Researcher: The target is the plasmid stabilization system protein ParE, from Gammaproteobacteria.

Target sequence: MRLKFTHESFNDLVRLREFIAEKNPSAAEKYARKLMSTIQNLIINPELGKILDEKPDVRELVAGNYIVRYSLRGDIIYILKVWHGKEYR

Starting minibinder: DKKKEIKELLRTIKADLEIFVMIYRFNFDDDDDESIIVVSEERLAKWLEDIIELIERLIELIKEEQ

Predicted complex (target, then binder):
């Protein structure tokens, strides 16, 4: 499996990192490590996330305090959105 | 305290670069689905410019400590 970030999900990552670093600068490194491990788990287990009822080609994975929304298309995992559980979609 | 601010800025820069490397490693091959807009190299380059600005601030903080 290959994995790619959409334009939107990349902007989500930058926004989250800026928010986390502003509130707790030491947490930025933990955020990066958690994100990287979550991505590696998805590559190994692409069907790990729960299928959304209203969007059957979209899945959500809860990883610690973060929620990752993604889609499987062929051999590519597209990361569509990323947010913190307290942000709401 | 300048020492604390320097350490915090360095950790931020490190975290940004780790994320950049991850995205660069995953995103750039030629097999994209046309219906999905993936992040462009141009957008990543603009974020790298932001990281360079953080490094410039770090350099100024180090100079001020001397």
């Amino acid at each position: 499996m290959r994995l790619k970030f959409t334009h939107e999900s990349f902007n989500d990552l930058v926004r989250l990192r800026e928010f986390i670093a502003e509130k707790n600068p030491s947490a930025a490194e933990k955020y990066a490590r958690k994100l990287m491990s979550t991505i590696q788990n998805l590559i190994i287990n692409p069907e790990l996330g729960k299928i959304l009822d209203e969007k059957p080609d979209v899945r959500e994975l809860v990883a610690g305090n973060y929620i990752v929304r993604y889609s499987l298309r062929g051999d590519i995992i597209y990361i569509l959105k990323v947010w913190h559980g307290k942000e709401y979609r | 305290d300048k020492k604390k601010e320097i350490k915090e800025l360095l950790r931020t820069i490190k975290a940004d670069l780790e994320i950049f490397v991850m995205i660069y490693r995953f995103n750039f091959d030629d097999d994209d689905d046309e219906s999905i807009i993936v992040v462009s190299e141009e957008r990543l380059a603009k974020w790298l410019e932001d990281i360079i600005e953080l490094i410039e601030r770090l350099i100024e903080l180090i100079k001020e400590e001397q």

Modeller: Every structure and every effect on binding discussed here is a computed prediction rather than a measurement.

Researcher: How does the binder fare with V38→T/L44→F?

Modeller: It ranks far worse than the starting design. V38, in the binder's loop, rests against the target's K4 and Y78, while L44 in helix 2 meets target F10. The variant has no reliable placement, so its contacts are unknown. A bulky phenylalanine may crowd F10, but the two substitutions are not separated here.

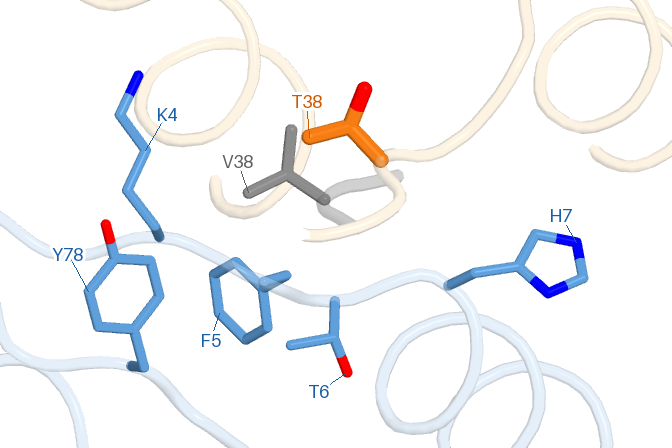
V38→T is shown near target K4, F5 and Y78, with the old side chain gray, the new one orange and target residues blue. In every panel, a dashed line is a polar contact in that particular model; only those that persist from model to model count as bonds in the text.

Researcher: What about R11→F/E18→R, both in helix 1?

Modeller: This also ranks far worse than the start. Binder R11 has no consistent partner, whereas E18 lies against target M36. The pair puts an aromatic ring in place of one charge and reverses another. With no dependable model of the new complex, the cause stays open.

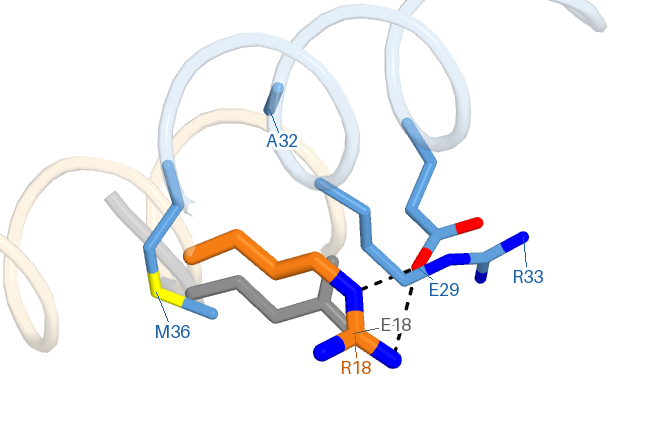
E18→R is shown with target E29, A32, R33 and M36.

Researcher: And I37→D/V38→T in the loop?

Modeller: That ranks better, and both substitutions carry forward into the running best. Binder position 37 keeps its backbone hydrogen bond to target H7, and T38 sits against target K4 and Y78 as valine does. Binder N27 gains a backbone hydrogen bond to K4, while binder D33 loses its salt bridge to target R73 and its hydrogen bond to Y78. More polar side chains may suit this stretch, but neither substitution can take the credit alone.

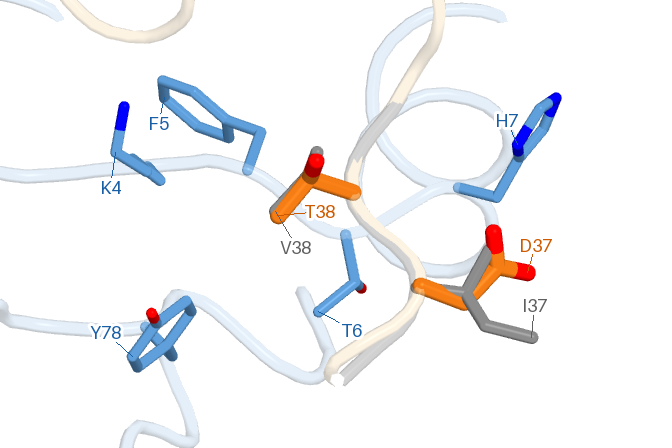
I37→D and V38→T are shown with target K4, F5, T6, H7 and Y78.

Researcher: What does R11→N/W47→F do?

Modeller: It ranks worse than the running best. Binder position 11 only grazes the target with either residue. In helix 2, F47 still meets target F10 and V14, though its smaller ring probably covers them less fully than tryptophan. Binder I19 also loses its packing against target Y31, A32 and L35, suggesting that helix 1 shifts.

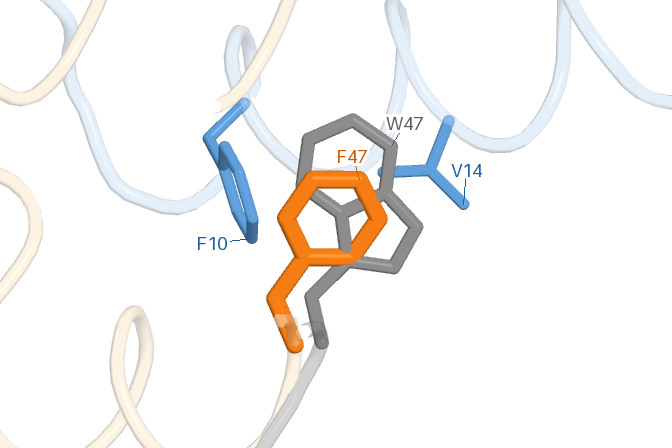
W47→F is shown beside target F10 and V14.

Researcher: How about I36→P/W47→F?

Modeller: Again the variant ranks worse. In the loop, I36 lies against target R73 and Y78, whereas proline only brushes target H7. F47 keeps the tryptophan's partners, but binder I19 trades target Y31 and A32 for L13 and R17, and binder E18 leaves target M36. Lost loop packing and the smaller ring could both contribute.

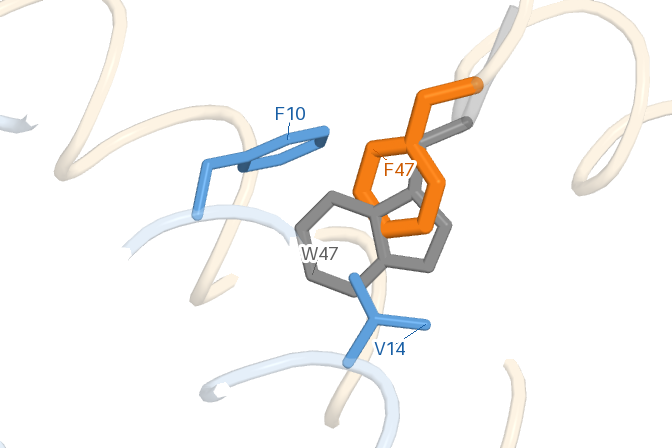
Target F10 and V14 are drawn around W47→F.

Researcher: What happens with R11→N/F26→A?

Modeller: The ranking is far worse. Binder position 11 remains at the fringe, near target E29. F26 in helix 1 reaches a hydrophobic patch formed by the target's L3, I39 and I43. Alanine keeps L3, touches target F5 and makes a backbone hydrogen bond to target K4, but reaches neither isoleucine. Leaving that patch uncovered is a likely cost.

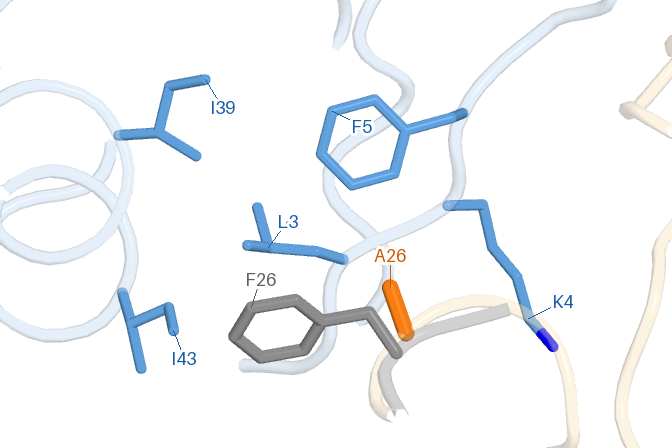
F26→A is shown with target L3, K4, F5, I39 and I43.

Researcher: And T12→V/F26→A?

Modeller: This pair ranks far worse too. Position 12 in helix 1 makes only glancing contact, as threonine or valine, and A26 again falls short of target I39 and I43. Binder I19 and M22 both lose target L35. Two large drops sharing F26→A point toward the ring's importance, although it is never removed alone.

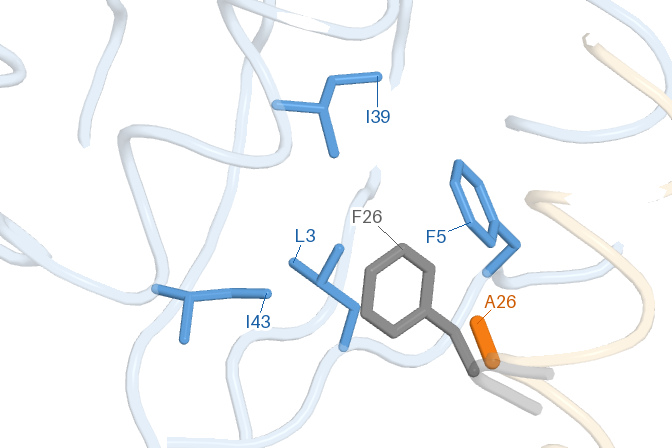
Target L3, F5, I39 and I43 are drawn around F26→A.

Researcher: Where does T38→V/W47→F land?

Modeller: It ranks worse than the running best. The restored valine keeps target K4 and Y78, and F47 keeps target F10 and V14, but binder I19 slips off target A32 and L35. Every variant containing W47→F ranks worse, which suggests that the larger ring is preferred. The effect of reverting position 38 remains unresolved.

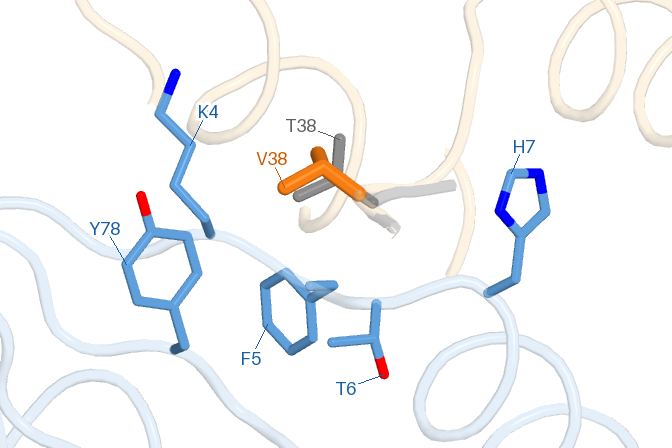
T38→V is shown with target K4, F5, T6, H7 and Y78.

Researcher: What comes of D16→M/N27→V in helix 1?

Modeller: It ranks far worse. Binder D16 forms a salt bridge with target R17, and the N27 side chain hydrogen-bonds to the backbone of target F5. The variant cannot be placed with confidence. Neither nonpolar side chain could reproduce those interactions, so losing one or both plausibly explains the drop.

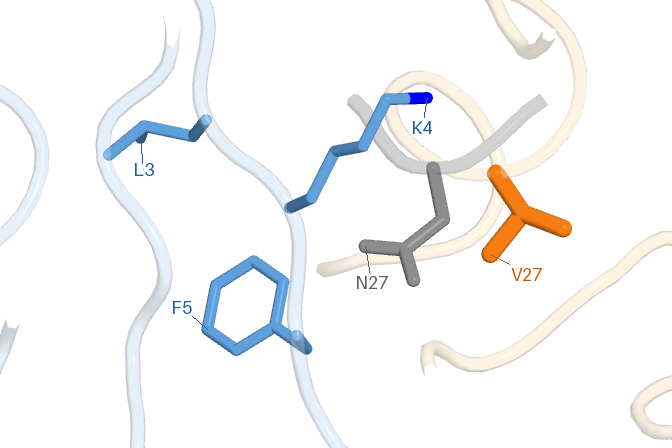
N27→V is shown beside target L3, K4 and F5.

Researcher: How does I36→W/S40→N in the loop compare?

Modeller: Far worse than the running best. Tryptophan retains the isoleucine's partners, target R73 and Y78, and adds target T6 and L80. Binder position 40 just skims target H7 either way. The contacts do not explain this result, and touching more residues evidently does not guarantee stronger predicted binding.

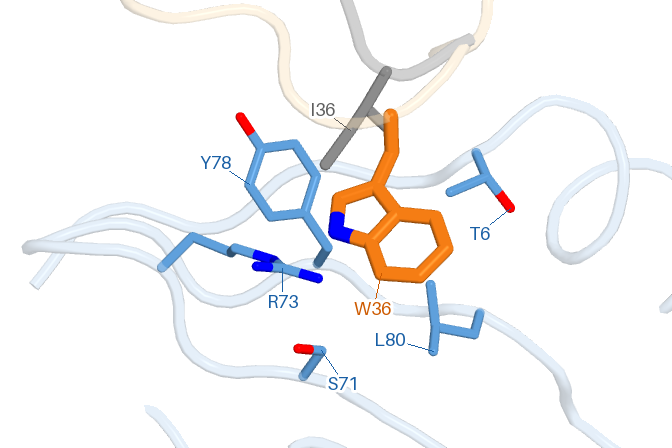
I36→W is shown with target T6, S71, R73, Y78 and L80.

Researcher: What about I23→V/S35→E?

Modeller: This ranks better and becomes the running best, with both substitutions retained. In helix 1, the smaller V23 still nestles against target F5 and F10. In the loop, S35 hardly reaches target R73, while the longer, negatively charged glutamate forms a salt bridge with it. Binder E34 also gains a salt bridge to target K4, and binder A15 settles against target A28. Charge pairing is a plausible reason, though valine may contribute.

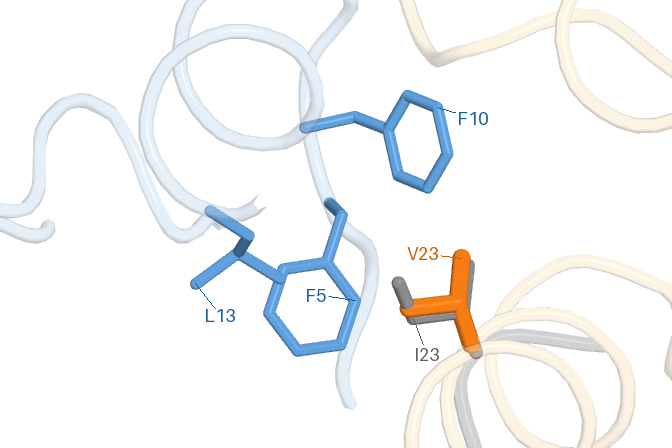
I23→V is shown with target F5, F10 and L13.

Researcher: And E8→N/D16→S in helix 1?

Modeller: Against the new running best, it ranks far worse. Binder position 8 stays against target P25. S16 hydrogen-bonds to target R17 but lacks the charge for the aspartate's salt bridge, and binder I19 loses target A32 and L35. A neutral hydrogen bond seems a poor replacement for that charge pair.

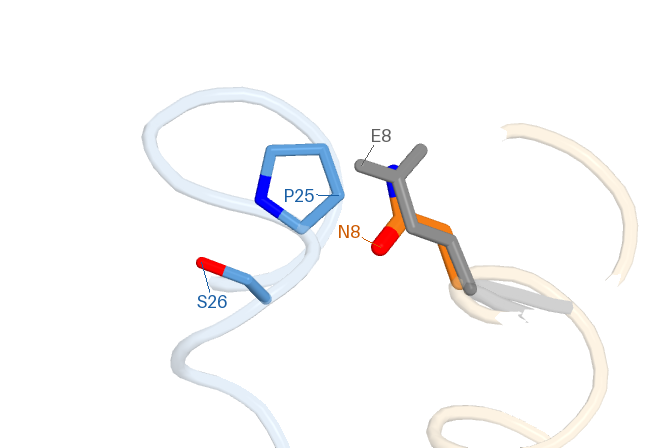
E8→N is shown near target P25 and S26.

Researcher: What is the outcome for D16→K/E18→A?

Modeller: It too ranks far worse. Lysine puts a positive charge near target R17 and makes only faint contact, with no salt bridge. Alanine at binder position 18 gives up most of the contact with target M36. Repulsion and lost packing may both matter, and all the replacements of D16 are consistent with a preference for an acid there.

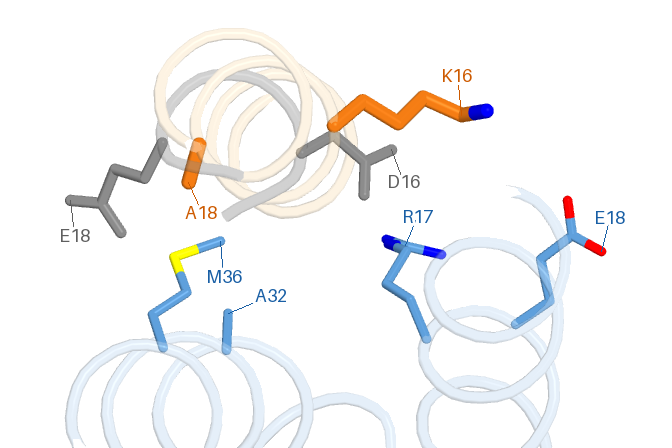
The binder's D16→K and E18→A are shown with the target's R17, E18, A32 and M36.

Researcher: How does A15→G/V39→K fare?

Modeller: The variant ranks far worse. In the running best, A15 in helix 1 touches target A28, while V39 in the loop pairs its backbone with target F5 and lays its side chain against target F10. No trustworthy arrangement emerges after the change. Glycine may loosen the helix, and lysine brings a charge to a hydrophobic contact.

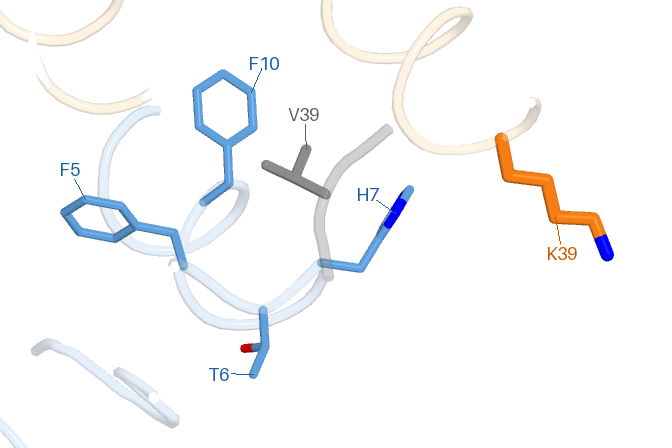
V39→K is shown with target F5, T6, H7 and F10, with the variant overlaid on the earlier design's pose.

Researcher: And E35→D/V39→K?

Modeller: Far worse again, with the binder's placement uncertain. Aspartate keeps the charge of binder E35 but has less reach toward target R73. The shared V39→K is a natural suspect, although shortening the acid could add to the loss.

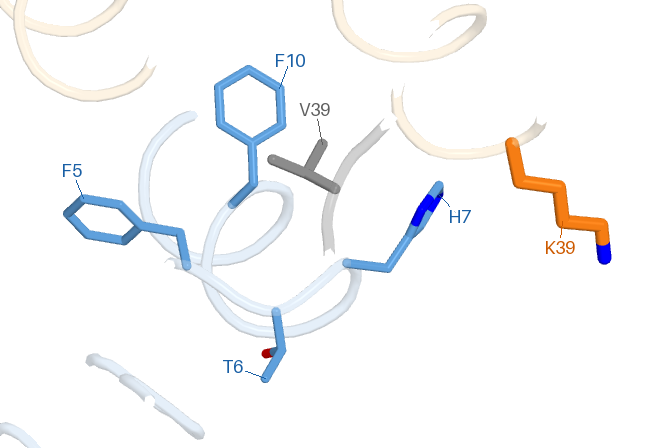
Target F5, T6, H7 and F10 surround V39→K, with the variant superimposed on the earlier design's pose.

Researcher: What does D29→Q/V39→T in the loop give?

Modeller: It ranks far worse. Binder position 29 has no lasting target contact before or after. Threonine is close to valine in shape, yet T39 loses both the backbone hydrogen bond to target F5 and the packing against target F10, merely brushing F5 and H7. Together with the lysine variants, this suggests that position 39 needs a nonpolar side chain.

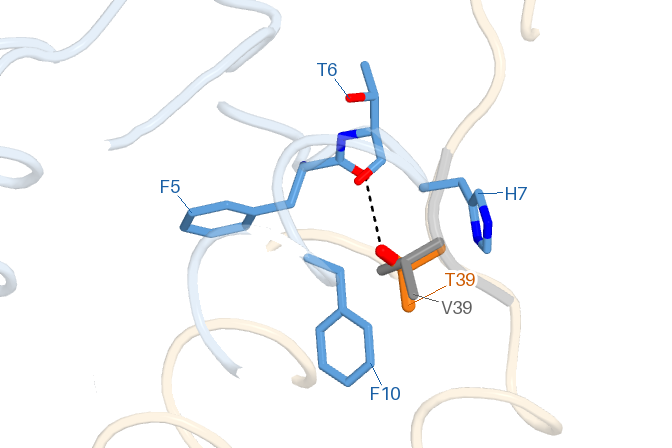
V39→T is shown with target F5, T6, H7 and F10.

Researcher: Which design is best overall?

Modeller: The one carrying I23→V/S35→E/I37→D/V38→T. It ranks far better than the start, and its interface is predicted with confidence.

Final sequence: DKKKEIKELLRTIKADLEIFVMVYRFNFDDDDDEEIDTVSEERLAKWLEDIIELIERLIELIKEEQ

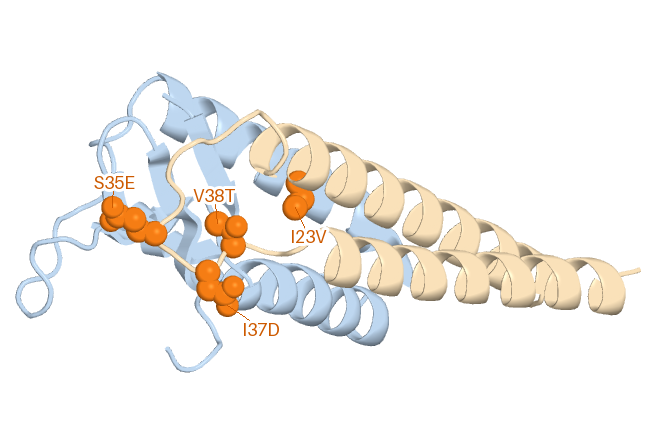
The final complex is shown with the target pale blue, the binder pale orange and the side chains that differ from the start as orange spheres.

Researcher: What does this target want from a binder?

Modeller: The predictions favor a hydrophobic center. On helix 1, I19, M22, V23 and a large ring at 26 cover the target's surface around F5, F10, L35, M36, I39 and I43. Binder V39, L44 and W47 gather around target F10, with the tryptophan also reaching V14. Hydrogen bonds from binder N27, and from the backbone at 37 and 39, engage the target's backbone at F5 and H7.

Around that center, they favor acids facing the target's basic residues: binder D16 with R17, E34 with K4 and E35 with R73. The loop accommodates polar D37 and T38, while I36 rests on target R73 and Y78.

Because the substitutions come in pairs, preferences at single positions are inferences. The predictions most consistently argue against removing the acid at binder position 16, cutting F26 to alanine, shrinking W47, or putting a polar or charged side chain at 39.